# Interface edits to a minibinder against an Aequorivita DsrE family protein

The target is a DsrE family protein from Aequorivita, and the sequence used may represent a single domain.

Target sequence: MKNIFIVLIALVSFSVTAQQQQITDDFVVLTSNPEQLKPILLAAKELNTSGDFKIILYGANVSPIKTSDTEENRKQAIKQNVSLNVCKMSLDRLKIDPKDLPKEVEVVDNAFLTAFQLQKKGYKLLSL

Starting sequence of the 64-residue, two-helix minibinder: DEDERKMQEHYQMFMQKMMRLMQEIERIKQSGLDDDESKKKIKETLLQMEFMRDHFMAAMKALA

Computed backbone of the complex, before any changes:
């Protein structure tokens, strides 16, 4: 009886300590597929970092960023304080005017360059 | 050098993504399907590879 309580208290203490650890890292996720926005936002929510979390969308398929297809994901990014960014080189090649983007979507000059520059500042990079 | 190591990692990630896109094209070709959807998917994948190449090349030039 007493030995079981000591083991249970120790197990609970380990679990509480592990759950209290706060991630403070900055993250940047590079993706070329707007369908990945939802799983990335789910991962960002689970990480719950106190640091910065940026998503950079680039490539031939960025146009959904200005359509209803991504509206729920854009709202969720605002709620989570996740920065949603799109590559200007991609927009220019697709002839999408940055002025037509939703206000919550920011623009970066080049997704690969920006991701590398952030990594040099200490951001953890995930390239999908 | 840490900056050189990070640059090499970026190059490897870029090459791995390009290889995965080439493998996707090969899988579609080996499926034996020659319908309009398969042709469209190959064309879209090739376009994505072109975007990635151009974006990566421009980034490397800006860092040089």
């Amino acid at each position: 009886m007493k030995n079981i309580f000591i083991v249970l208290i120790a197990l609970v203490s380990f679990s509480v300590t592990a759950q209290q650890q706060q991630i403070t890292d900055d993250f940047v996720v590079l993706t070329s597929n707007p369908e990945q926005l939802k799983p990335i936002l789910l991962a960002a929510k689970e990480l719950n970092t106190s640091g910065d979390f940026k998503i950079i969308l680039y490539g031939a398929n960025v146009s959904p960023i200005k359509t209803s297809d991504t509206e729920e994901n854009r709202k969720q990014a605002i709620k989570q304080n996740v920065s949603l960014n799109v590559c200007k080189m991609s927009l220019d090649r697709l002839k999408i005017d940055p002025k037509d983007l939703p206000k919550e979507v920011e623009v970066v000059d080049n997704a690969f360059l920006t991701a590398f520059q952030l990594q040099k500042k200490g951001y953890k990079l995930l390239s999908l | 050098d840490e900056d050189e190591r990070k640059m090499q990692e970026h190059y490897q990630m870029f090459m791995q993504k390009m290889m995965r896109l080439m493998q996707e094209i090969e899988r579609i070709k080996q499926s034996g399907l020659d319908d309009d959807e398969s042709k469209k998917k190959i064309k879209e994948t090739l376009l994505q590879m072109e975007f990635m190449r151009d974006h990566f090349m421009a980034a490397m030039k800006a860092l040089a």

The target site includes a hydrophobic surface formed by Tyr58, Met89, Phe112, Leu113 and Phe116. Binder helix 1 runs from target Gln119 and Lys120 toward the terminal Leu128. Binder helix 2 crosses the hydrophobic surface and meets the target's Gly59–Ala60 loop and the helix bearing Ser90, Arg93 and Leu94.

All structures and binding changes described here are computed predictions, not measurements. Each round edits the current lead, which is initially the starting design.

## Round 1

The mutant combining lysine 6 to leucine, histidine 10 to asparagine and phenylalanine 51 to lysine looks like a large step backward in predicted binding. In the lead, binder Lys6 and His10 hydrogen-bond to target Gln119, while binder Phe51 nestles among target Gly59, Ala60, Ser90, Arg93 and Leu94. The variant cannot be placed reliably on the target. Burying a charge at position 51 could be costly, but the edits cannot be separated.

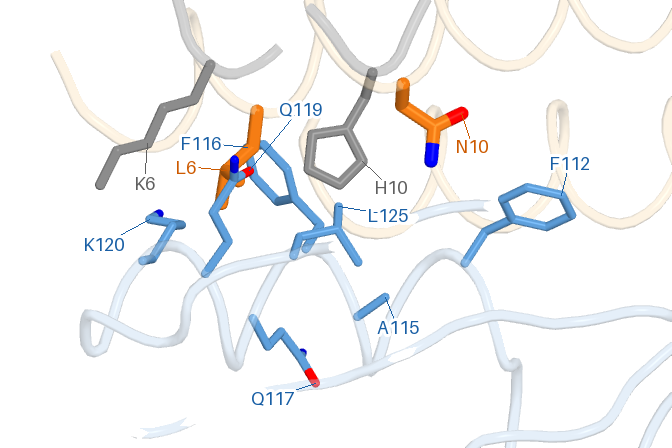
Histidine 10 to asparagine and lysine 6 to leucine, overlaid on the earlier pose near target Phe116 and Gln119, with old side chains gray, new ones orange and target residues blue. The close-ups each come from a single predicted structure, whose polar contacts are dashed; some don't hold up in repeat predictions, and the text doesn't count them.

## Round 2

The predicted effect on affinity of phenylalanine 14 to valine, glutamate 50 to glutamine and histidine 55 to tyrosine is strongly detrimental. Binder Phe14 only grazes target Phe112, but binder Glu50 forms a salt bridge with target Arg93, and binder His55 hydrogen-bonds to target Ser90. No dependable complex emerges. The lost charge and the bulkier ring are both possible causes.

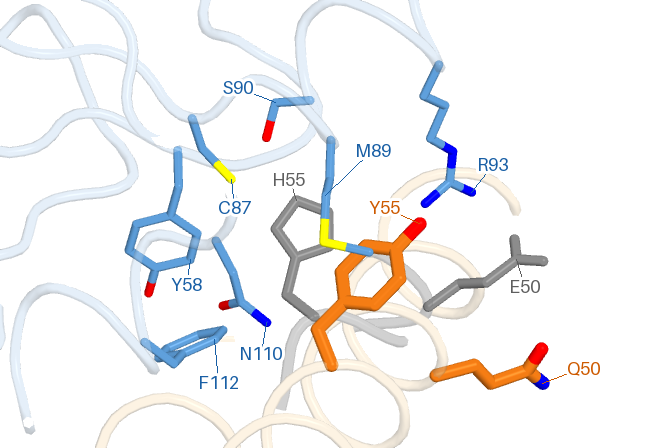
Histidine 55 to tyrosine and glutamate 50 to glutamine, with target Tyr58, Ser90 and Arg93.

## Round 3

Consider lysine 6 to glycine, methionine 13 to valine and alanine 58 to asparagine. Together they badly hurt predicted binding and leave the binder's position uncertain. The original residues rest against target Gln119, Ser127 and Met89, respectively. Each replacement is a poorer helix former, so destabilized helices may contribute.

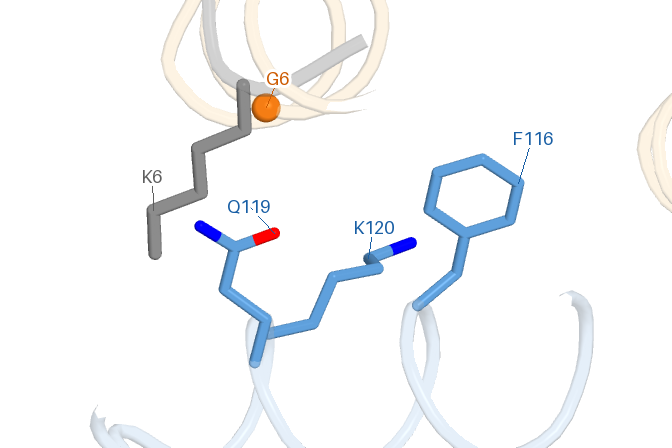
Lysine 6 to glycine, with target Phe116, Gln119 and Lys120.

## Round 4

With glutamine 48 to glutamate, the binder's predicted affinity falls sharply. Binder Gln48 hydrogen-bonds to target Ser32 and to the backbone of target Ala60, whereas the variant has no trustworthy bound structure. Glutamate has nearly the same shape but is charged and lacks the amide's hydrogen-bond donor, suggesting that these loops prefer a neutral donor.

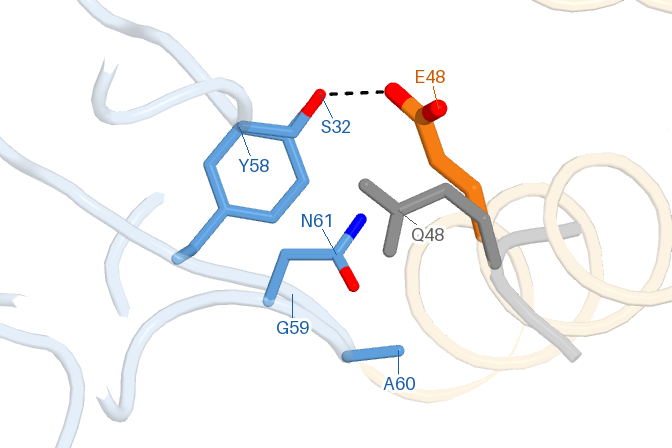
Glutamine 48 to glutamate, with target Ser32 and Ala60.

## Round 5

The methionine 52 to alanine change seems to help predicted binding greatly, and this variant becomes the current lead. Binder Met52 presses against target Tyr58, while alanine only brushes target Tyr58 and Phe112. Elsewhere, binder Met13 gains contact with target Phe112 and Phe116, and binder Gln48 settles against target Ala60. Binder Asp3 and Lys6 lose their links to target Lys120 and Gln119, respectively. A plausible reading is that methionine crowds the interface and a small side chain lets the helices seat better.

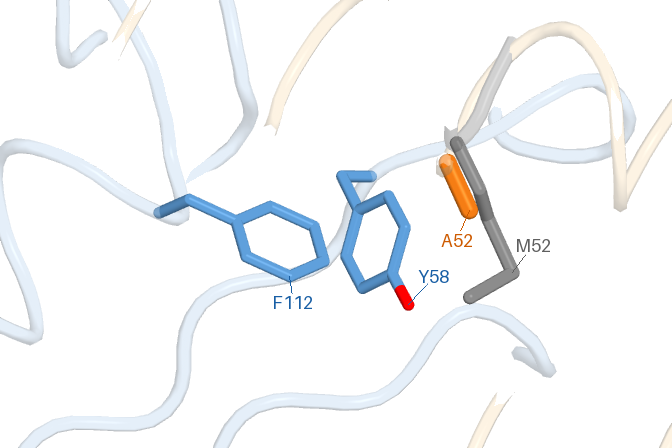
Methionine 52 to alanine, with target Tyr58 and Phe112.

## Round 6

The glutamate 44 to asparagine mutant looks like an improvement in predicted binding and is carried forward. Binder Glu44 has no consistent partner, whereas asparagine hydrogen-bonds to target Asn61. The short, neutral amide can both donate and accept, which probably suits the matching amide on this loop. Binder Lys17 and Arg20 also gain packing against target Leu128, while binder His55 loses packing against target Ser90 but keeps its hydrogen bonds.

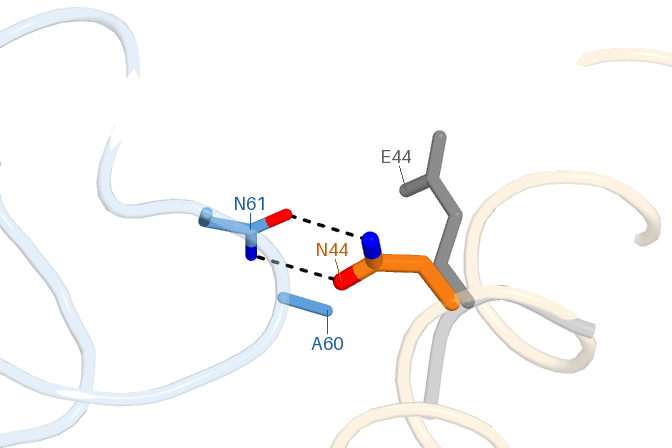
Glutamate 44 to asparagine, with target Ala60 and Asn61.

## Round 7

For serine 38 to lysine, essentially no effect on affinity is expected. Neither side chain at this helix 2 position makes lasting contact with the target, and the edit is not retained in this round.

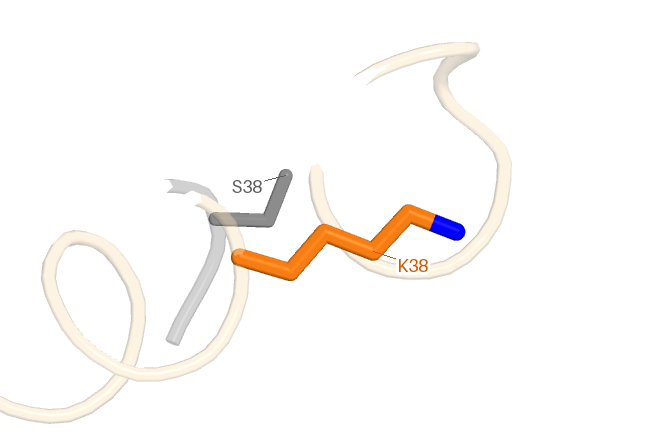
Serine 38 to lysine, with no target residue near enough to draw.

## Round 8

Take arginine 20 to tryptophan, phenylalanine 56 to leucine and alanine 62 to tryptophan. The combination severely weakens predicted binding. In the lead, binder Arg20 meets target Ser127 and Leu128, binder Phe56 lies against target Phe112 and Phe116, and binder Ala62 touches target Leu113. The variant's placement is unresolved, so crowding by tryptophan and lost aromatic packing remain conjectures.

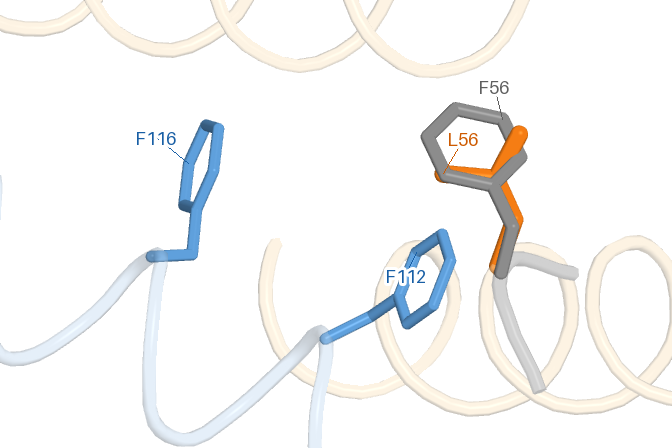
Phenylalanine 56 to leucine, with target Phe112 and Phe116.

## Round 9

With phenylalanine 51 to alanine, modelled affinity falls steeply, and no well-defined complex remains. The binder's ring spans the space between the target's Gly59–Ala60 loop and its Ser90, Arg93 and Leu94. A methyl group cannot fill that space, so this single edit points to binder Phe51 as an anchor.

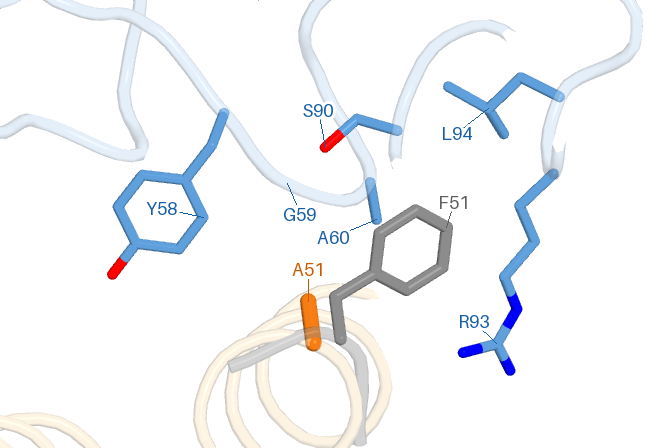
Phenylalanine 51 to alanine, overlaid on the earlier pose with target Ala60, Ser90, Arg93 and Leu94.

## Round 10

Changing methionine 13 to isoleucine, phenylalanine 51 to valine and phenylalanine 56 to valine seems to hurt predicted binding greatly. Binder Met13 and Phe56 both contact target Phe112 and Phe116 in the lead, and the new contacts cannot be assigned. Loss of the ring at position 51 echoes round 9, although any of these β-branched replacements could disturb packing or helicity.

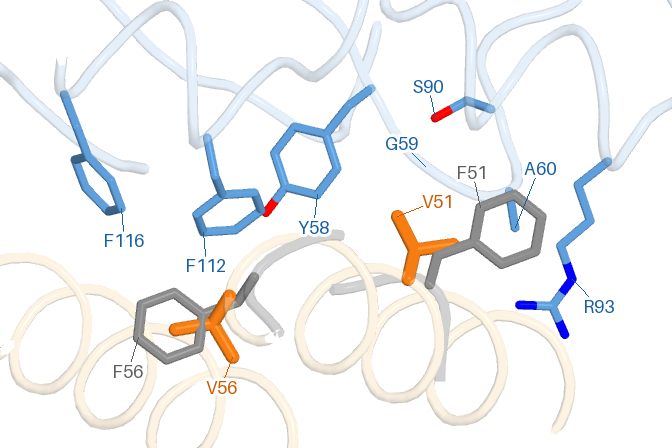
Phenylalanines 51 and 56 to valine, overlaid on the earlier pose with target Ala60, Arg93, Phe112 and Phe116.

## Round 11

The leucine 47 to lysine mutant looks like a major setback for predicted binding. Binder Leu47 sits against target Ala60, which lysine scarcely reaches. Packing also lapses between binder Glu50 and target Arg93, and between binder Arg20 and target Leu128. A flexible, charged side chain probably covers this small nonpolar spot poorly.

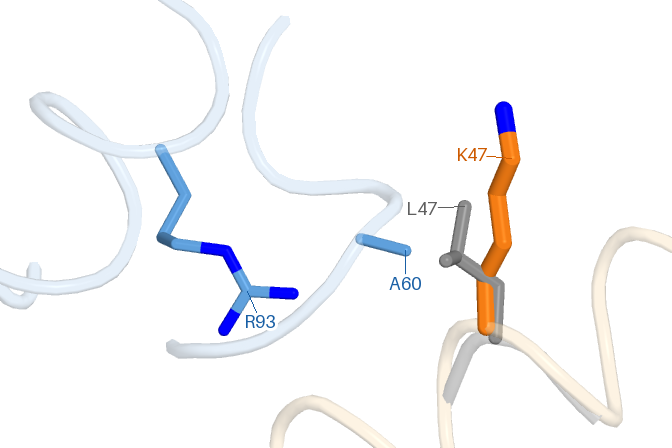
Leucine 47 to lysine, with target Ala60 and Arg93.

## Round 12

The computed effect on affinity of leucine 47 to phenylalanine is strongly detrimental. Leucine's contact with target Ala60 gives way to an uncertain binding arrangement. Since phenylalanine is also hydrophobic, the position appears to select for size and shape as well as nonpolar character.

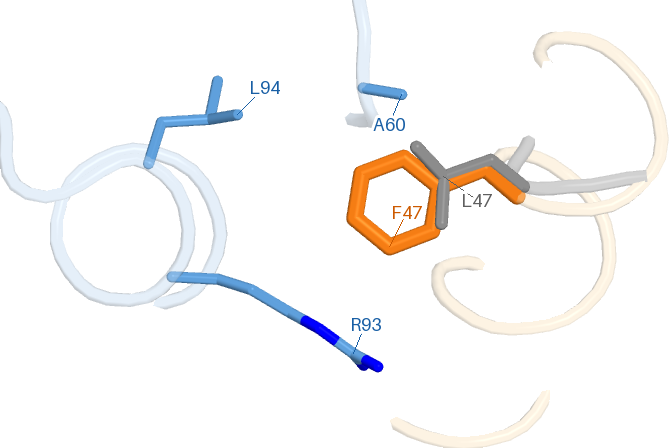
Leucine 47 to phenylalanine, with target Ala60, Arg93 and Leu94.

## Round 13

Consider lysine 6 to aspartate, arginine 20 to tyrosine and histidine 55 to threonine. They greatly impair predicted binding, leaving no credible docked structure. Binder Lys6 only skims target Lys120, and binder Arg20 holds the target's C-terminal end. Binder His55 fits against target Tyr58, Met89 and Phe112 while hydrogen-bonding to target Ser90. Threonine may be too short for that double role, but its effect is not isolated.

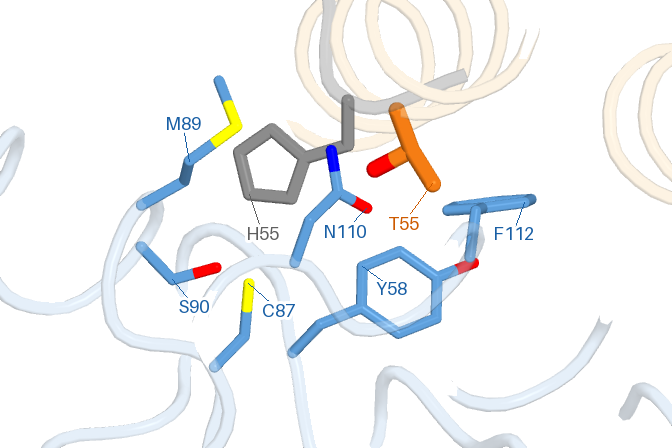
Histidine 55 to threonine, overlaid on the earlier pose with target Tyr58, Met89, Ser90 and Phe112.

## Round 14

With histidine 10 to leucine, predicted affinity falls a long way. Leucine keeps the contact with target Phe116 and adds target Phe112, but forfeits the hydrogen bond to target Gln119. Binder Asp3, Met7 and Phe14 gain contacts, while binder Met13 and Phe56 lose theirs with target Phe116. Histidine's hydrogen bond may help align helix 1 in a way that added nonpolar contact cannot replace.

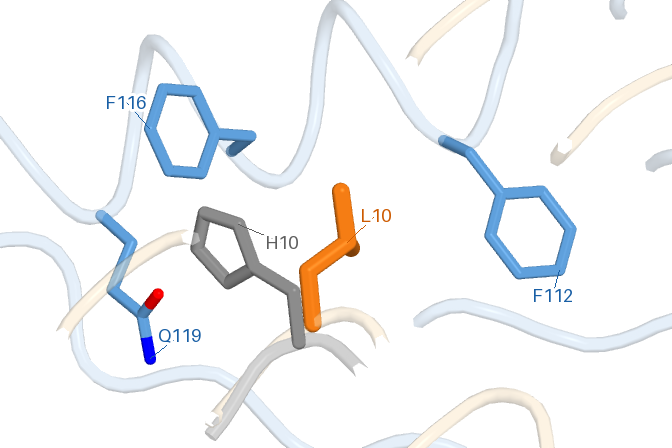
Histidine 10 to leucine, with target Phe112, Phe116 and Gln119.

## Round 15

The aspartate 54 to asparagine change seems to hurt modelled binding severely. Binder Asp54 forms a salt bridge with target Arg93, and the neutral variant finds no convincing placement. Because the side chains are similar in size, the negative charge is probably what matters.

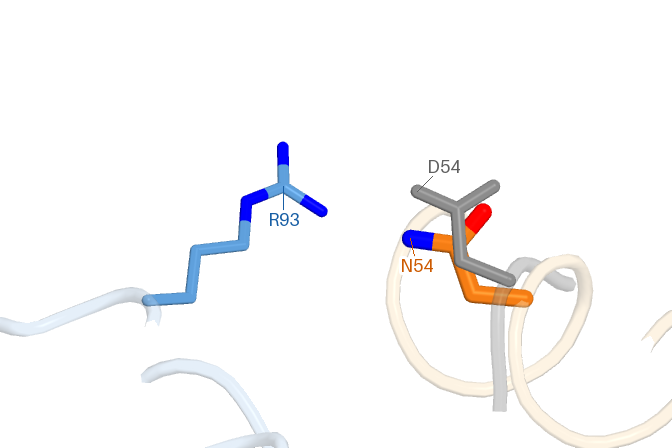
Aspartate 54 to asparagine, overlaid on the earlier pose with target Arg93.

## Round 16

The mutant combining aspartate 1 to serine, lysine 6 to leucine and serine 38 to lysine looks like an improvement in predicted binding, and all three edits enter the current lead. Positions 1 and 38 have no stable target contact before or after. Where binder Lys6 only grazes target Lys120, leucine lies against target Phe116, Gln119 and Lys120.

Binder Asp3 regains its salt bridge with target Lys120, and binder Met7 returns to target Phe116, although binder Met13 and Arg20 lose some packing. Leucine plausibly suits the aromatic ring and neighbouring aliphatic stems, but no variant tests it alone. It also appears in the much poorer combination of round 1, so the gain belongs to this set of edits as a whole.

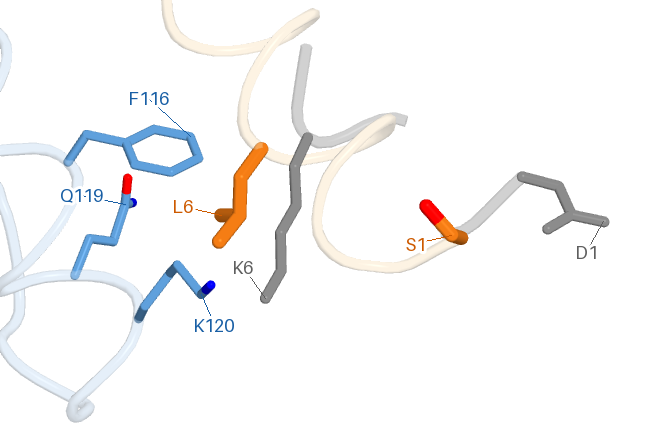
Lysine 6 to leucine and aspartate 1 to serine, with target Phe116, Gln119 and Lys120.

## Round 17

The predicted effect on affinity of leucine 6 to alanine, phenylalanine 51 to tyrosine and alanine 52 to leucine is detrimental. Binder Ala6 no longer engages the target, Tyr51 keeps the phenylalanine's partners, and Leu52 meets target Phe112. Binder Met13 and Lys17 gain contacts, but binder Asp3, Met7 and His10 lose their links to target Lys120, Phe116 and Gln119, respectively. A looser start to helix 1, renewed crowding at position 52 or the added hydroxyl could each contribute.

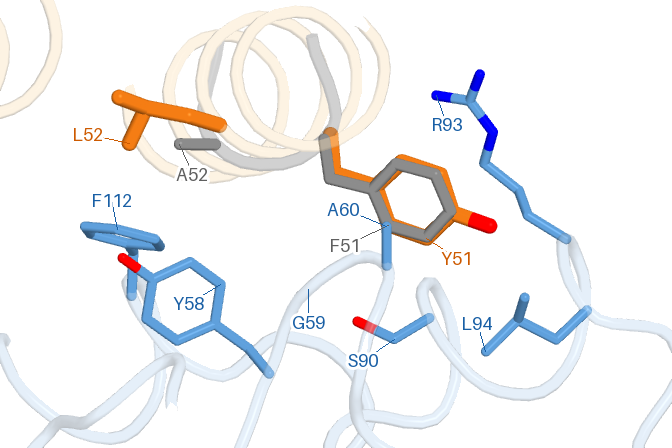
Phenylalanine 51 to tyrosine and alanine 52 to leucine, with target Tyr58, Arg93 and Phe112.

## Round 18

Take methionine 7 to glutamate. It leaves predicted binding about the same and is not kept. Both side chains lean on target Phe116, and binder Met13 picks up target Phe112. Glutamate's methylene groups may provide enough contact at this position.

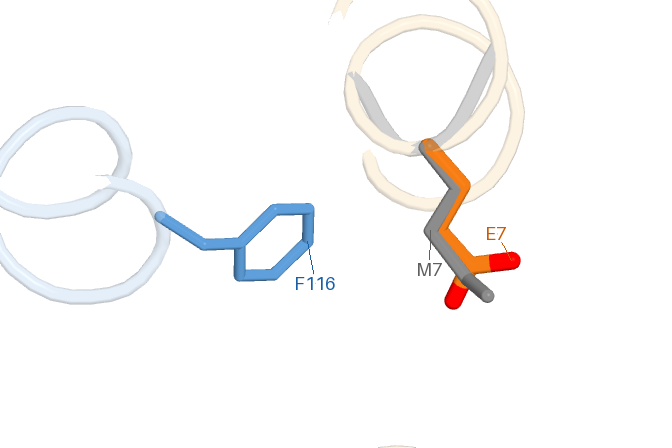
Methionine 7 to glutamate, with target Phe116.

## Round 19

With arginine 20 to tyrosine, expected affinity stays roughly where it was, and the lead is unchanged. Tyrosine gives up the hydrogen bond to the backbone of target Ser127 without finding another partner, and binder Lys17 loses its packing against target Leu128. These contacts appear dispensable, which suggests that the loss in round 13 involves the edits at position 6, position 55 or both.

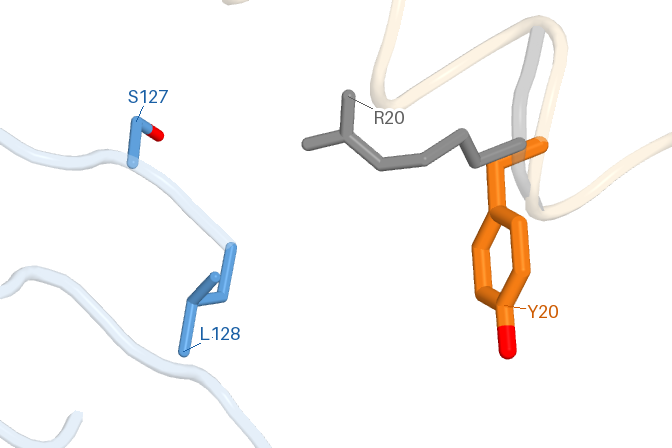
Arginine 20 to tyrosine, with target Ser127 and Leu128.

## Final design and target preferences

The best design is the round 16 variant, predicted to bind far better than the start and with a confidently modelled interface. It carries aspartate 1 to serine, lysine 6 to leucine, serine 38 to lysine, glutamate 44 to asparagine and methionine 52 to alanine.

Final sequence: SEDERLMQEHYQMFMQKMMRLMQEIERIKQSGLDDDEKKKKIKNTLLQMEFARDHFMAAMKALA

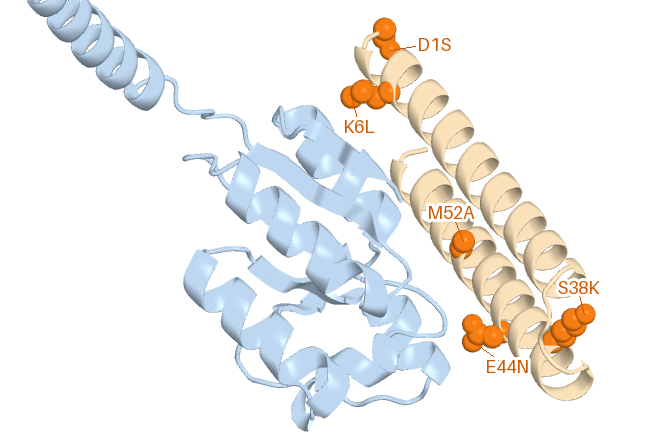
The final complex, with the target pale blue, the binder pale orange and side chains that differ from the start as orange spheres.

On binder helix 2, the predictions favor closely matched side-chain sizes: an aromatic ring at 51 between the target's loop and helix, leucine at 47 over target Ala60, and a small residue at 52 beside target Tyr58. Around these, they favor neutral amides at 44 and 48 for target Asn61, Ser32 and Ala60, and a negative charge at 54 for target Arg93. Binder His55 and Phe56 also seem worth keeping, although they are edited only in combinations.

On helix 1, the predictions favor histidine at 10, which both touches target Phe116 and hydrogen-bonds to target Gln119, and more tentatively leucine at 6. Binder positions 7, 20 and 38 tolerate the single edits tried. The changes they disfavor are shrinking 51, putting bulk at 52, placing lysine or phenylalanine at 47, making 48 acidic, neutralizing 54 and trading the hydrogen bond at 10 for purely hydrophobic contact.